A surface built from β-strands and their connecting loops poses a mixed chemical problem: a binder has to cover exposed aliphatic and aromatic side chains while supplying partners for the charged groups and backbone atoms among them. The site examined here was such a surface on a DUF6318 domain-containing protein from Actinomyces graevenitzii, and the binder was a nanobody. Nothing was measured: the structures were computed, and every effect on binding came from a model's assessment of the predicted interface.

Target sequence (possibly a single domain of the protein): MKWTPTAQEAKKRNEALKMQAPVRPEEIAQNTDEGAVATAKYAIELYNYTFATGNVDEYKALCISDRKSCVKVPVDTLKMHQNGGWVDPIQVTFVSGWVRKDVTKNVVVQLWFYRNASQEHSGQGELQDIPAGKFASLVTLKFDGVEWKVQEIYVEEKH

Starting nanobody: QVQLQESGGGLVQPGGSLRLSCSASGSSISDYWMGWYRQALGKQRELVANILSNGGTFYIDSVKGRFTISRDNAKNMVYLQMNSLKPEDTAVYFCNAVDPEARSGAAKDSYWGQGTQVTVSS

The two are predicted to dock like this:
């Protein structure tokens, strides 16, 4: 027996499912520091878009490694949405992003950003608050000759 | 404000093990992202491993499964356990501390030790 959402909950889900995809940066095709930073920011935005909408294709196309950050996000997203769950849209505000110049074999971008408060909905009537916060992230990237791809994303909340 | 000092380097045969230590002073490392980097003769310095404030770890592919980074915030120490060493691991190894909220890679936002030599040779 499935829990039946209220009208307000159904409206929230519809709004999340219609969240606009983040704009794919033109710089993703440029083998430059600016391209790497733009792509790292795009990856963080795609992460949030993926959980809000259930659309995993763009995230999978960008995050191509066998690491947990690339593999688990699509799997967990699909399970959540198949159960009728979703995450209310999360917006991030980037404060800084820069390529670490002390790394030569992999490109590593360090990011600093804020995110708004949100909620995760189980699809069974349960809510989990996602508090607003500030975060630091490392995003490792590789240029494949055509465009940047993400190898791994680490995120740490800061107080 | 953080001063870092590495130790534990030396000469070892292929397949051997070494444990590097990094002693921090001046400030607590608990809020810093710590890392080990290496620089082989004639090469640019490269990341080997990072450990985040929350304990999360990252390794470059060539050392994954062989090297383990760890930290002890109470002792202000960071470690690198290196197993199954290969000649290509020969390098000077540096400890590093980075402020996760840094706005750039400027020198004031990160701290480096003096390095310790690791040589893997038969």

Residues were numbered sequentially along each chain, not by an antibody scheme. In the starting model, the nanobody's CDR1 residue Trp33 lay across target Gln110, Ala136, Ser137 and Leu138 and hydrogen-bonded to Glu156. CDR2 ran beside target Tyr154 and Glu156, CDR3 reached target Ser96, Gln110 and Trp112, and the framework met the target loop from Arg100 to Lys105. Each variant was built on the reference, meaning the best design so far, and compared with it.

The first variant was S53L+D99E+S104P. In CDR2, Ser53 had hydrogen-bonded to target Glu156 through both backbone and side chain. In CDR3, Asp99 had made a backbone hydrogen bond to target Gln110, and Ser104 had grazed target Trp98. The variant was predicted to bind more weakly, and the model could not place it reliably. Leucine lacks the hydroxyl that served the glutamate, a plausible cost, although the CDR3 mutations could also have been responsible.

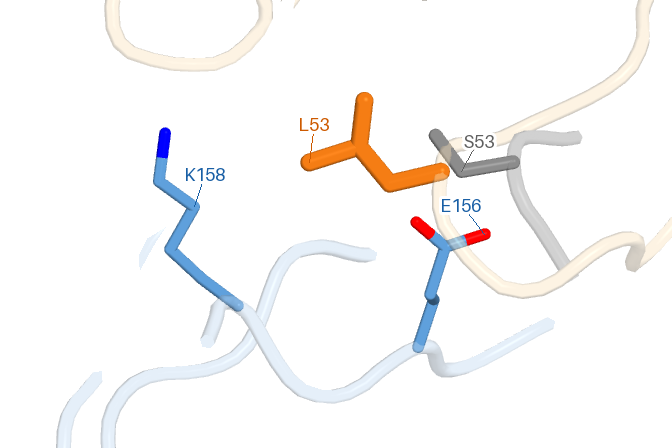
S53L beside target Glu156 and Lys158, with the old side chain in gray, the new one in orange and target residues in blue. Each close-up shows one of several predicted models, with close polar atoms joined by dashes; some don't hold up in repeat predictions, and the text doesn't count them.

F58K+A102Y+S104I altered Phe58 in CDR2, which had rested against target Tyr154, and Ala102 in CDR3, whose backbone had hydrogen-bonded to target Ser96 and Trp98, along with the peripheral Ser104. Weaker binding was again predicted, with no dependable pose. Replacing an aromatic contact with a charge, or crowding CDR3 with larger side chains, may have been the cause. The starting design remained the reference.

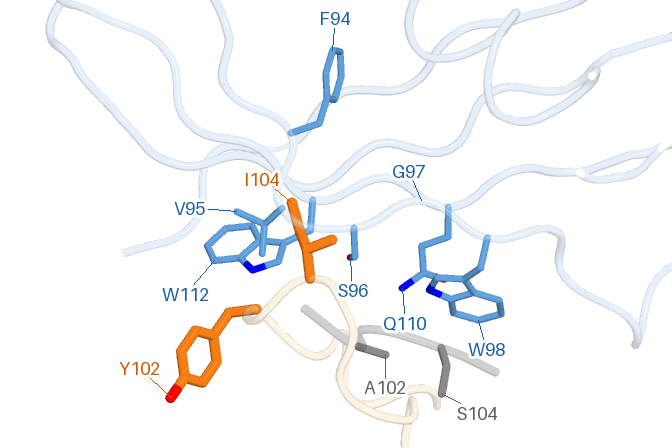
A102Y and S104I, with the variant laid onto the earlier pose, near target Ser96, Trp98, Gln110 and Trp112.

In T57A+V98Q+A102P, the CDR2 residue replaced was Thr57, which had made a backbone hydrogen bond to target Tyr154. In CDR3, Val98 had only brushed target Arg100 and Gln110, and Ala102 had made the backbone bonds just described. This variant was predicted to bind far more tightly and became the reference. Ala57 kept the backbone bond, Gln98 hydrogen-bonded to target Gln110, and Pro102 packed against target Ser96, Trp98 and Trp112. Elsewhere, binder Glu46, Leu47 and Asn50 gained hydrogen bonds to target Thr104, Asp102 and Arg100, respectively, while Glu46 lost its salt bridge to target Lys105 and Gln44 left target Thr104. A polar partner for the glutamine and a rigid ring against the tryptophans may both have helped, but the contributions could not be separated.

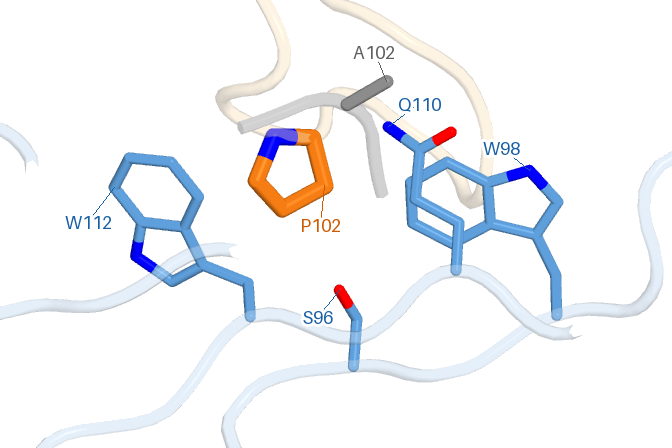
A102P with target Ser96, Trp98, Gln110 and Trp112.

G105D changed a CDR3 glycine that had made only glancing contact with target Trp98. The model predicted tighter binding, and the mutation was carried forward. Asp105 had no persistent contact with the target, so the contacts did not explain the gain; reduced loop flexibility was one possibility.

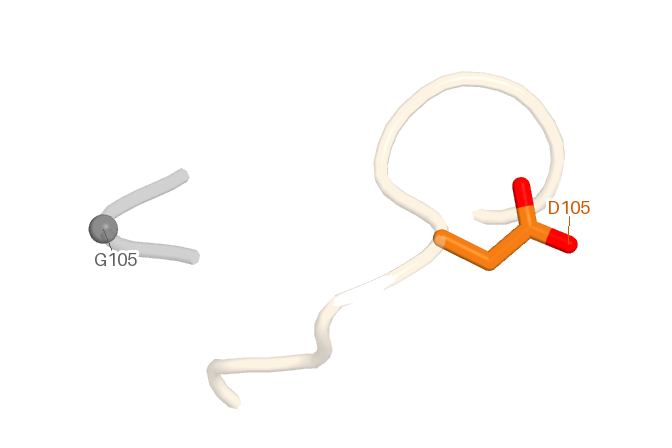
G105D, with the old binder laid onto the new pose and no target residue close enough to be drawn.

N54R+E101N+P102S involved Asn54 in CDR2, which had packed against target Glu156 and bonded to it through the backbone. In CDR3, Glu101 had lain against target Trp112, and Pro102 against target Ser96 and Trp112. The variant was predicted to bind much more weakly. Arg54 preserved the asparagine's contacts without forming a salt bridge, and Asn101 touched target Trp112 and Lys158, but Ser102 scarcely reached Trp112. Binder Pro100 also left that tryptophan, and Ser53 lost a hydrogen bond it had been making to target Lys158. Looser packing around target Trp112 was a likely contributor.

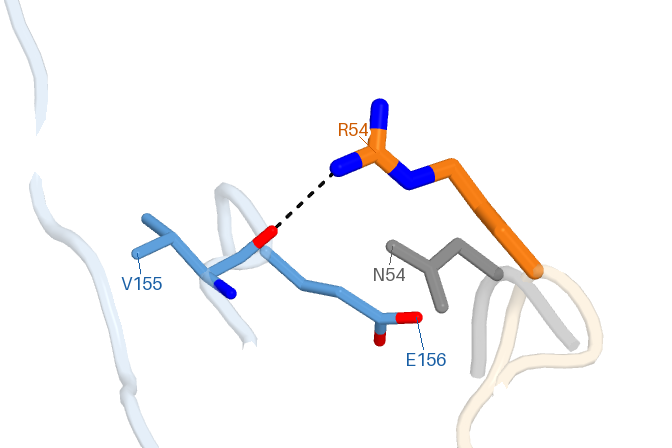
N54R beside target Val155 and Glu156.

L52G+N54G+F58M lay entirely within CDR2. Leu52 and Asn54 had both packed against target Glu156, and in the reference Phe58 covered target Val103, Val108, Thr140 and Tyr154. Predicted binding was far weaker, and the pose shifted. The glycines barely reached the target, while Met58 settled against target Leu138, Thr140 and Glu152. Binder Asp31 lost its backbone bond to target Lys158, and Tyr37 parted from target Asp102. Removing side chains and loosening the loop probably deprived CDR2 of the shape that held it in register.

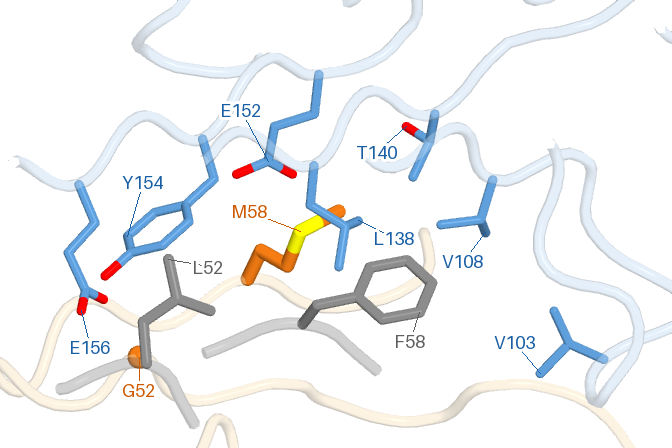
F58M and L52G among target Val103, Val108, Leu138, Thr140, Glu152, Tyr154 and Glu156.

Also in CDR2, L52I+S53D+A57V replaced the leucine lying on target Glu156, the serine bonded to target Glu156 and Lys158, and the alanine whose backbone bonded to target Tyr154. This combination was predicted to bind far more weakly and yielded no trustworthy pose. An aspartate beside the glutamate would be expected to repel it, and the β-branched residues may have added strain.

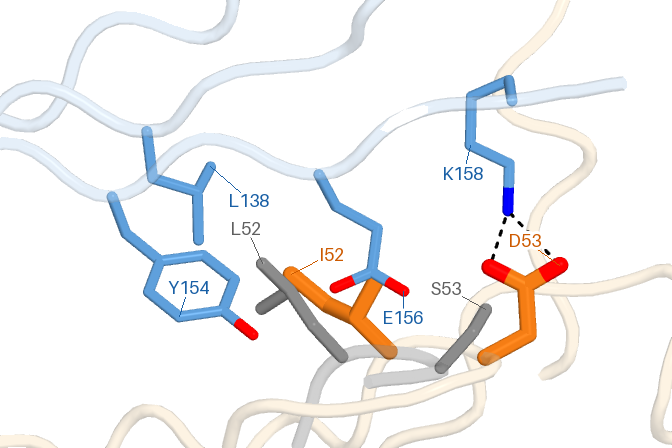
S53D and L52I near target Leu138, Tyr154, Glu156 and Lys158.

A106S concerned a CDR3 alanine with no lasting target contact. Predicted binding was essentially unchanged, and the mutation was not adopted. Ser106 likewise stayed off the target, consistent with a tolerant position. Binder Asn54 gained a hydrogen bond to the backbone of target Val155, without evident benefit.

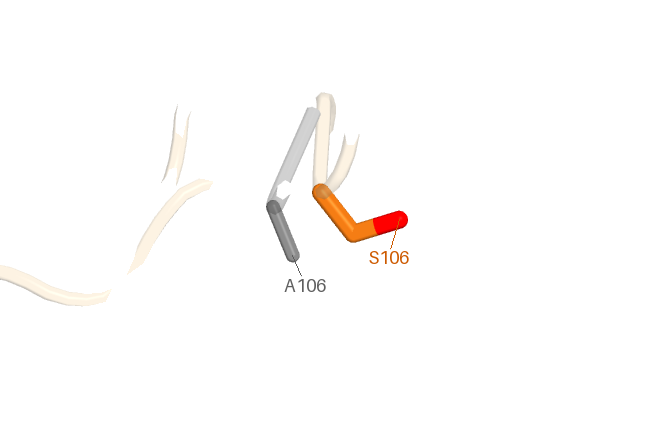
A106S, with no target residue near enough to be drawn.

W33T+Q98T+P102L spanned CDR1 and CDR3. Trp33 had covered target Gln110, Ala136 and Leu138 and hydrogen-bonded to Glu156. Gln98 by then only skimmed target Arg100 and Gln110, and Pro102 sat against target Ser96 and Trp112. The variant was predicted to bind much more weakly, and no pose could be assigned with confidence. Threonine could hardly replace the broad face of an indole or reach as far to donate a hydrogen bond, although the other mutations may have shared the blame.

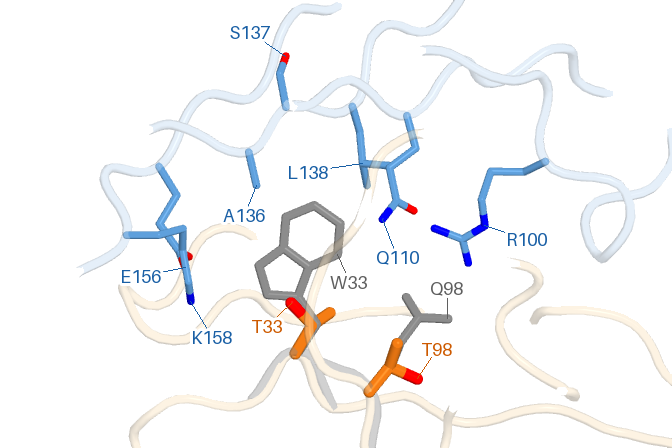
W33T and Q98T, with the variant laid onto the earlier pose, near target Arg100, Gln110, Ala136, Leu138 and Glu156.

S53T added a methyl group to the CDR2 serine that had bonded to target Glu156 and Lys158. On its own, this mutation gave far weaker predicted binding. Thr53 kept the hydrogen bonds to Glu156 and packed against it, but the bond to Lys158 disappeared, as did the packing of binder Pro100 on target Trp112. The position appeared to need a small, unbranched hydroxyl side chain able to serve both charged groups, a reading that also fitted the leucine and aspartate variants.

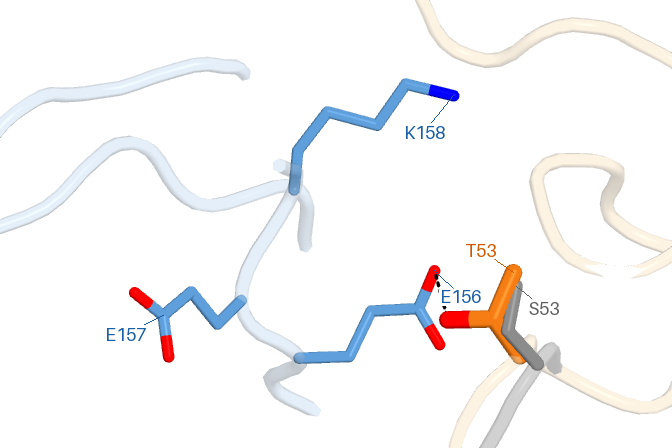
S53T beside target Glu156, Glu157 and Lys158.

D31Y+L52I+F58Y replaced Asp31 in CDR1, whose backbone had bonded to target Lys158, together with Leu52 on target Glu156 and Phe58 on the patch around target Val108 and Tyr154. It was predicted to bind far more weakly. Tyr31 kept the backbone bond and packed against the lysine, and Ile52 touched target Tyr154 and Glu156. Tyr58 hydrogen-bonded to target Asn106 and retained Val108, but no longer covered Val103, Thr140 or Tyr154. Despite new contacts elsewhere, binder Glu46 and Asp61 lost their bonds to target Thr104 and Asn106. The added hydroxyl may have drawn the ring off its largely nonpolar seat, though this mutation was not tested alone.

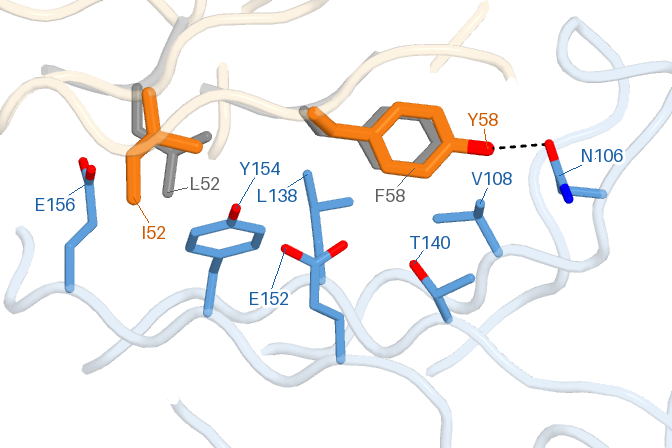
F58Y and L52I with target Asn106, Val108, Thr140, Tyr154 and Glu156.

N54F+A57T+P102S exchanged the asparagine against target Glu156, restored the original threonine where Ala57 bonded to target Tyr154, and removed the proline from target Ser96 and Trp112. The prediction was for much weaker binding, with no reliable placement of the nanobody. A phenyl ring would make a poor neighbor for a carboxylate, but the loss of the proline offered an equally plausible explanation.

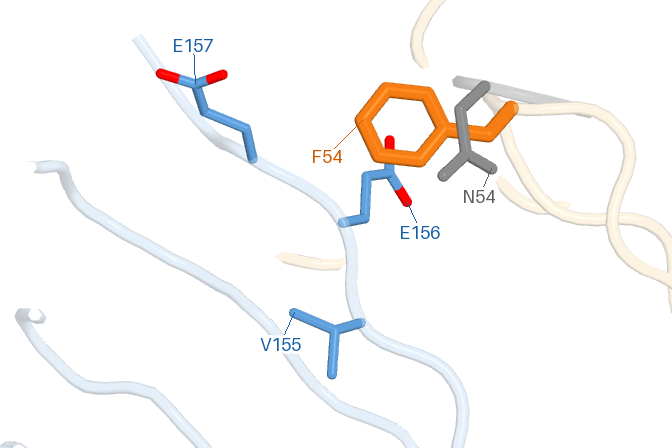
N54F near target Val155, Glu156 and Glu157.

P102L changed only the CDR3 proline packed against target Ser96 and Trp112. The variant was predicted to bind far more weakly. Leu102 merely grazed target Trp98, and binder Pro100 lost its packing on target Trp112. New contacts from Pro100 to target Gln110 and from binder Arg103 to target Trp98 did not compensate. Hydrophobicity alone was evidently insufficient: the compact ring and constrained backbone of proline probably set the shape of the loop, in keeping with the results for variants carrying tyrosine or serine here.

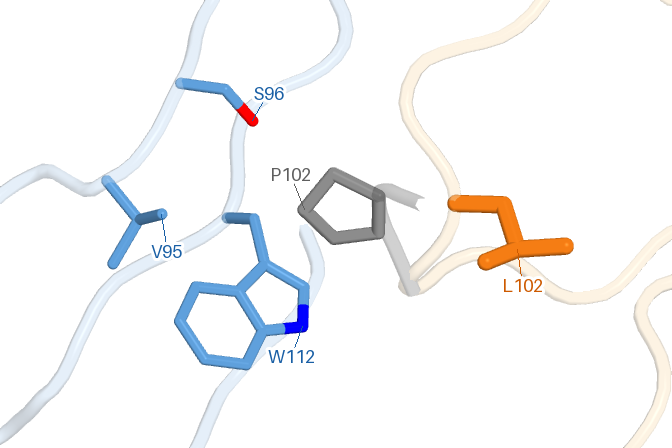
P102L with target Val95, Ser96 and Trp112.

R103K+S104G+A106S altered a stretch of CDR3 in which none of the original residues held a steady target contact. This variant was predicted to bind more tightly and became the reference. The new residues also stayed clear of the target, but binder Trp33 gained packing on target Ser137, Asn54 bonded to the backbone of target Val155, and Gln98 recovered its bond to target Gln110. The effect was presumably indirect, through loop conformation. Because A106S alone had been neutral, the gain probably required at least one of the other mutations.

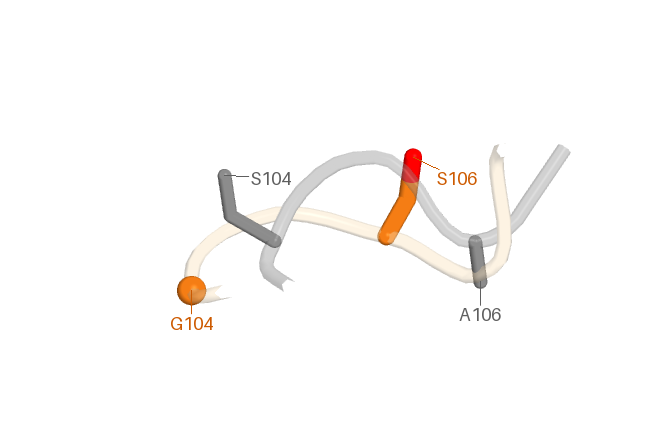
S104G and A106S, with no target residue within drawing range.

L52N+F58A+E101S replaced Leu52 on target Glu156, Phe58 on target Val103, Val108, Thr140 and Tyr154, and Glu101 on target Trp112. Binding was predicted to be far weaker, and the nanobody moved on the target. None of the new side chains maintained a contact, binder Trp33 left target Gln110 and gained Tyr154, and Tyr37 lost target Asp102. The smaller side chains probably left too little packing surface to anchor the pose, and the reference was retained.

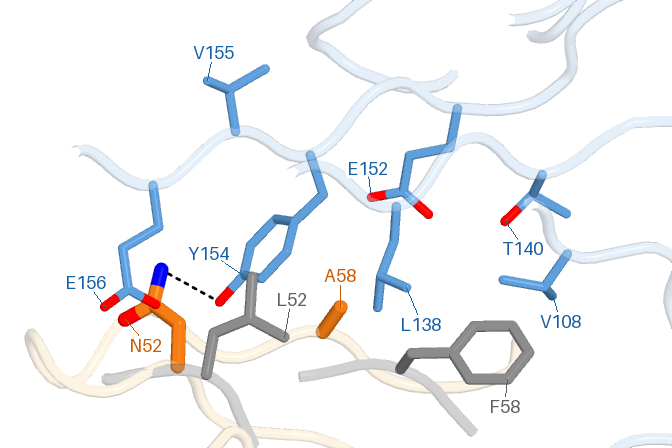
F58A and L52N near target Val108, Thr140, Tyr154 and Glu156.

The best design overall carried T57A+V98Q+A102P+R103K+S104G+G105D+A106S. It was predicted to bind far more tightly than the starting nanobody, with a confidently modelled interface.

Final nanobody: QVQLQESGGGLVQPGGSLRLSCSASGSSISDYWMGWYRQALGKQRELVANILSNGGAFYIDSVKGRFTISRDNAKNMVYLQMNSLKPEDTAVYFCNAQDPEPKGDSAKDSYWGQGTQVTVSS

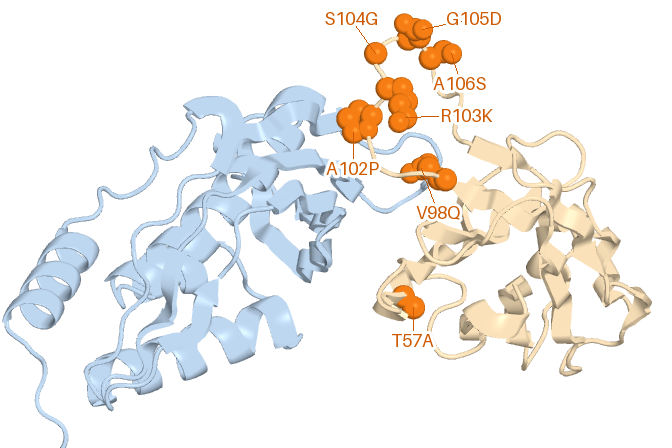
The final complex, with the target in pale blue, the nanobody in pale orange and side chains that differ from the start as orange spheres.

Taken together, the predictions favored a binder that paired with the target strand from Tyr154 to Glu156 through the CDR2 backbone and placed a small hydroxyl side chain, Ser53, between target Glu156 and Lys158. They also favored the rigid Pro102 against target Ser96 and Trp112, flanked by binder Pro100 and Glu101. Positions 53 and 102 had the firmest support, since a single mutation at either was strongly unfavorable. Combined mutations suggested keeping a large aromatic hydrogen-bond donor, Trp33, over target Gln110, Ala136 and Leu138, a nonpolar ring, Phe58, over target Val103, Val108, Thr140 and Tyr154, and Leu52 and Asn54 against target Glu156. Binder Gln98 supplied an amide partner for target Gln110, while Tyr37, Glu46, Leu47, Asn50 and Asp61 hydrogen-bonded to the target loop from Arg100 to Asn106. The predictions argued against branching, bulk or negative charge at binder position 53, replacement of Pro102, and trimming of the packing side chains. Binder positions 103 to 106 offered room for improvement even without steady contact with the target.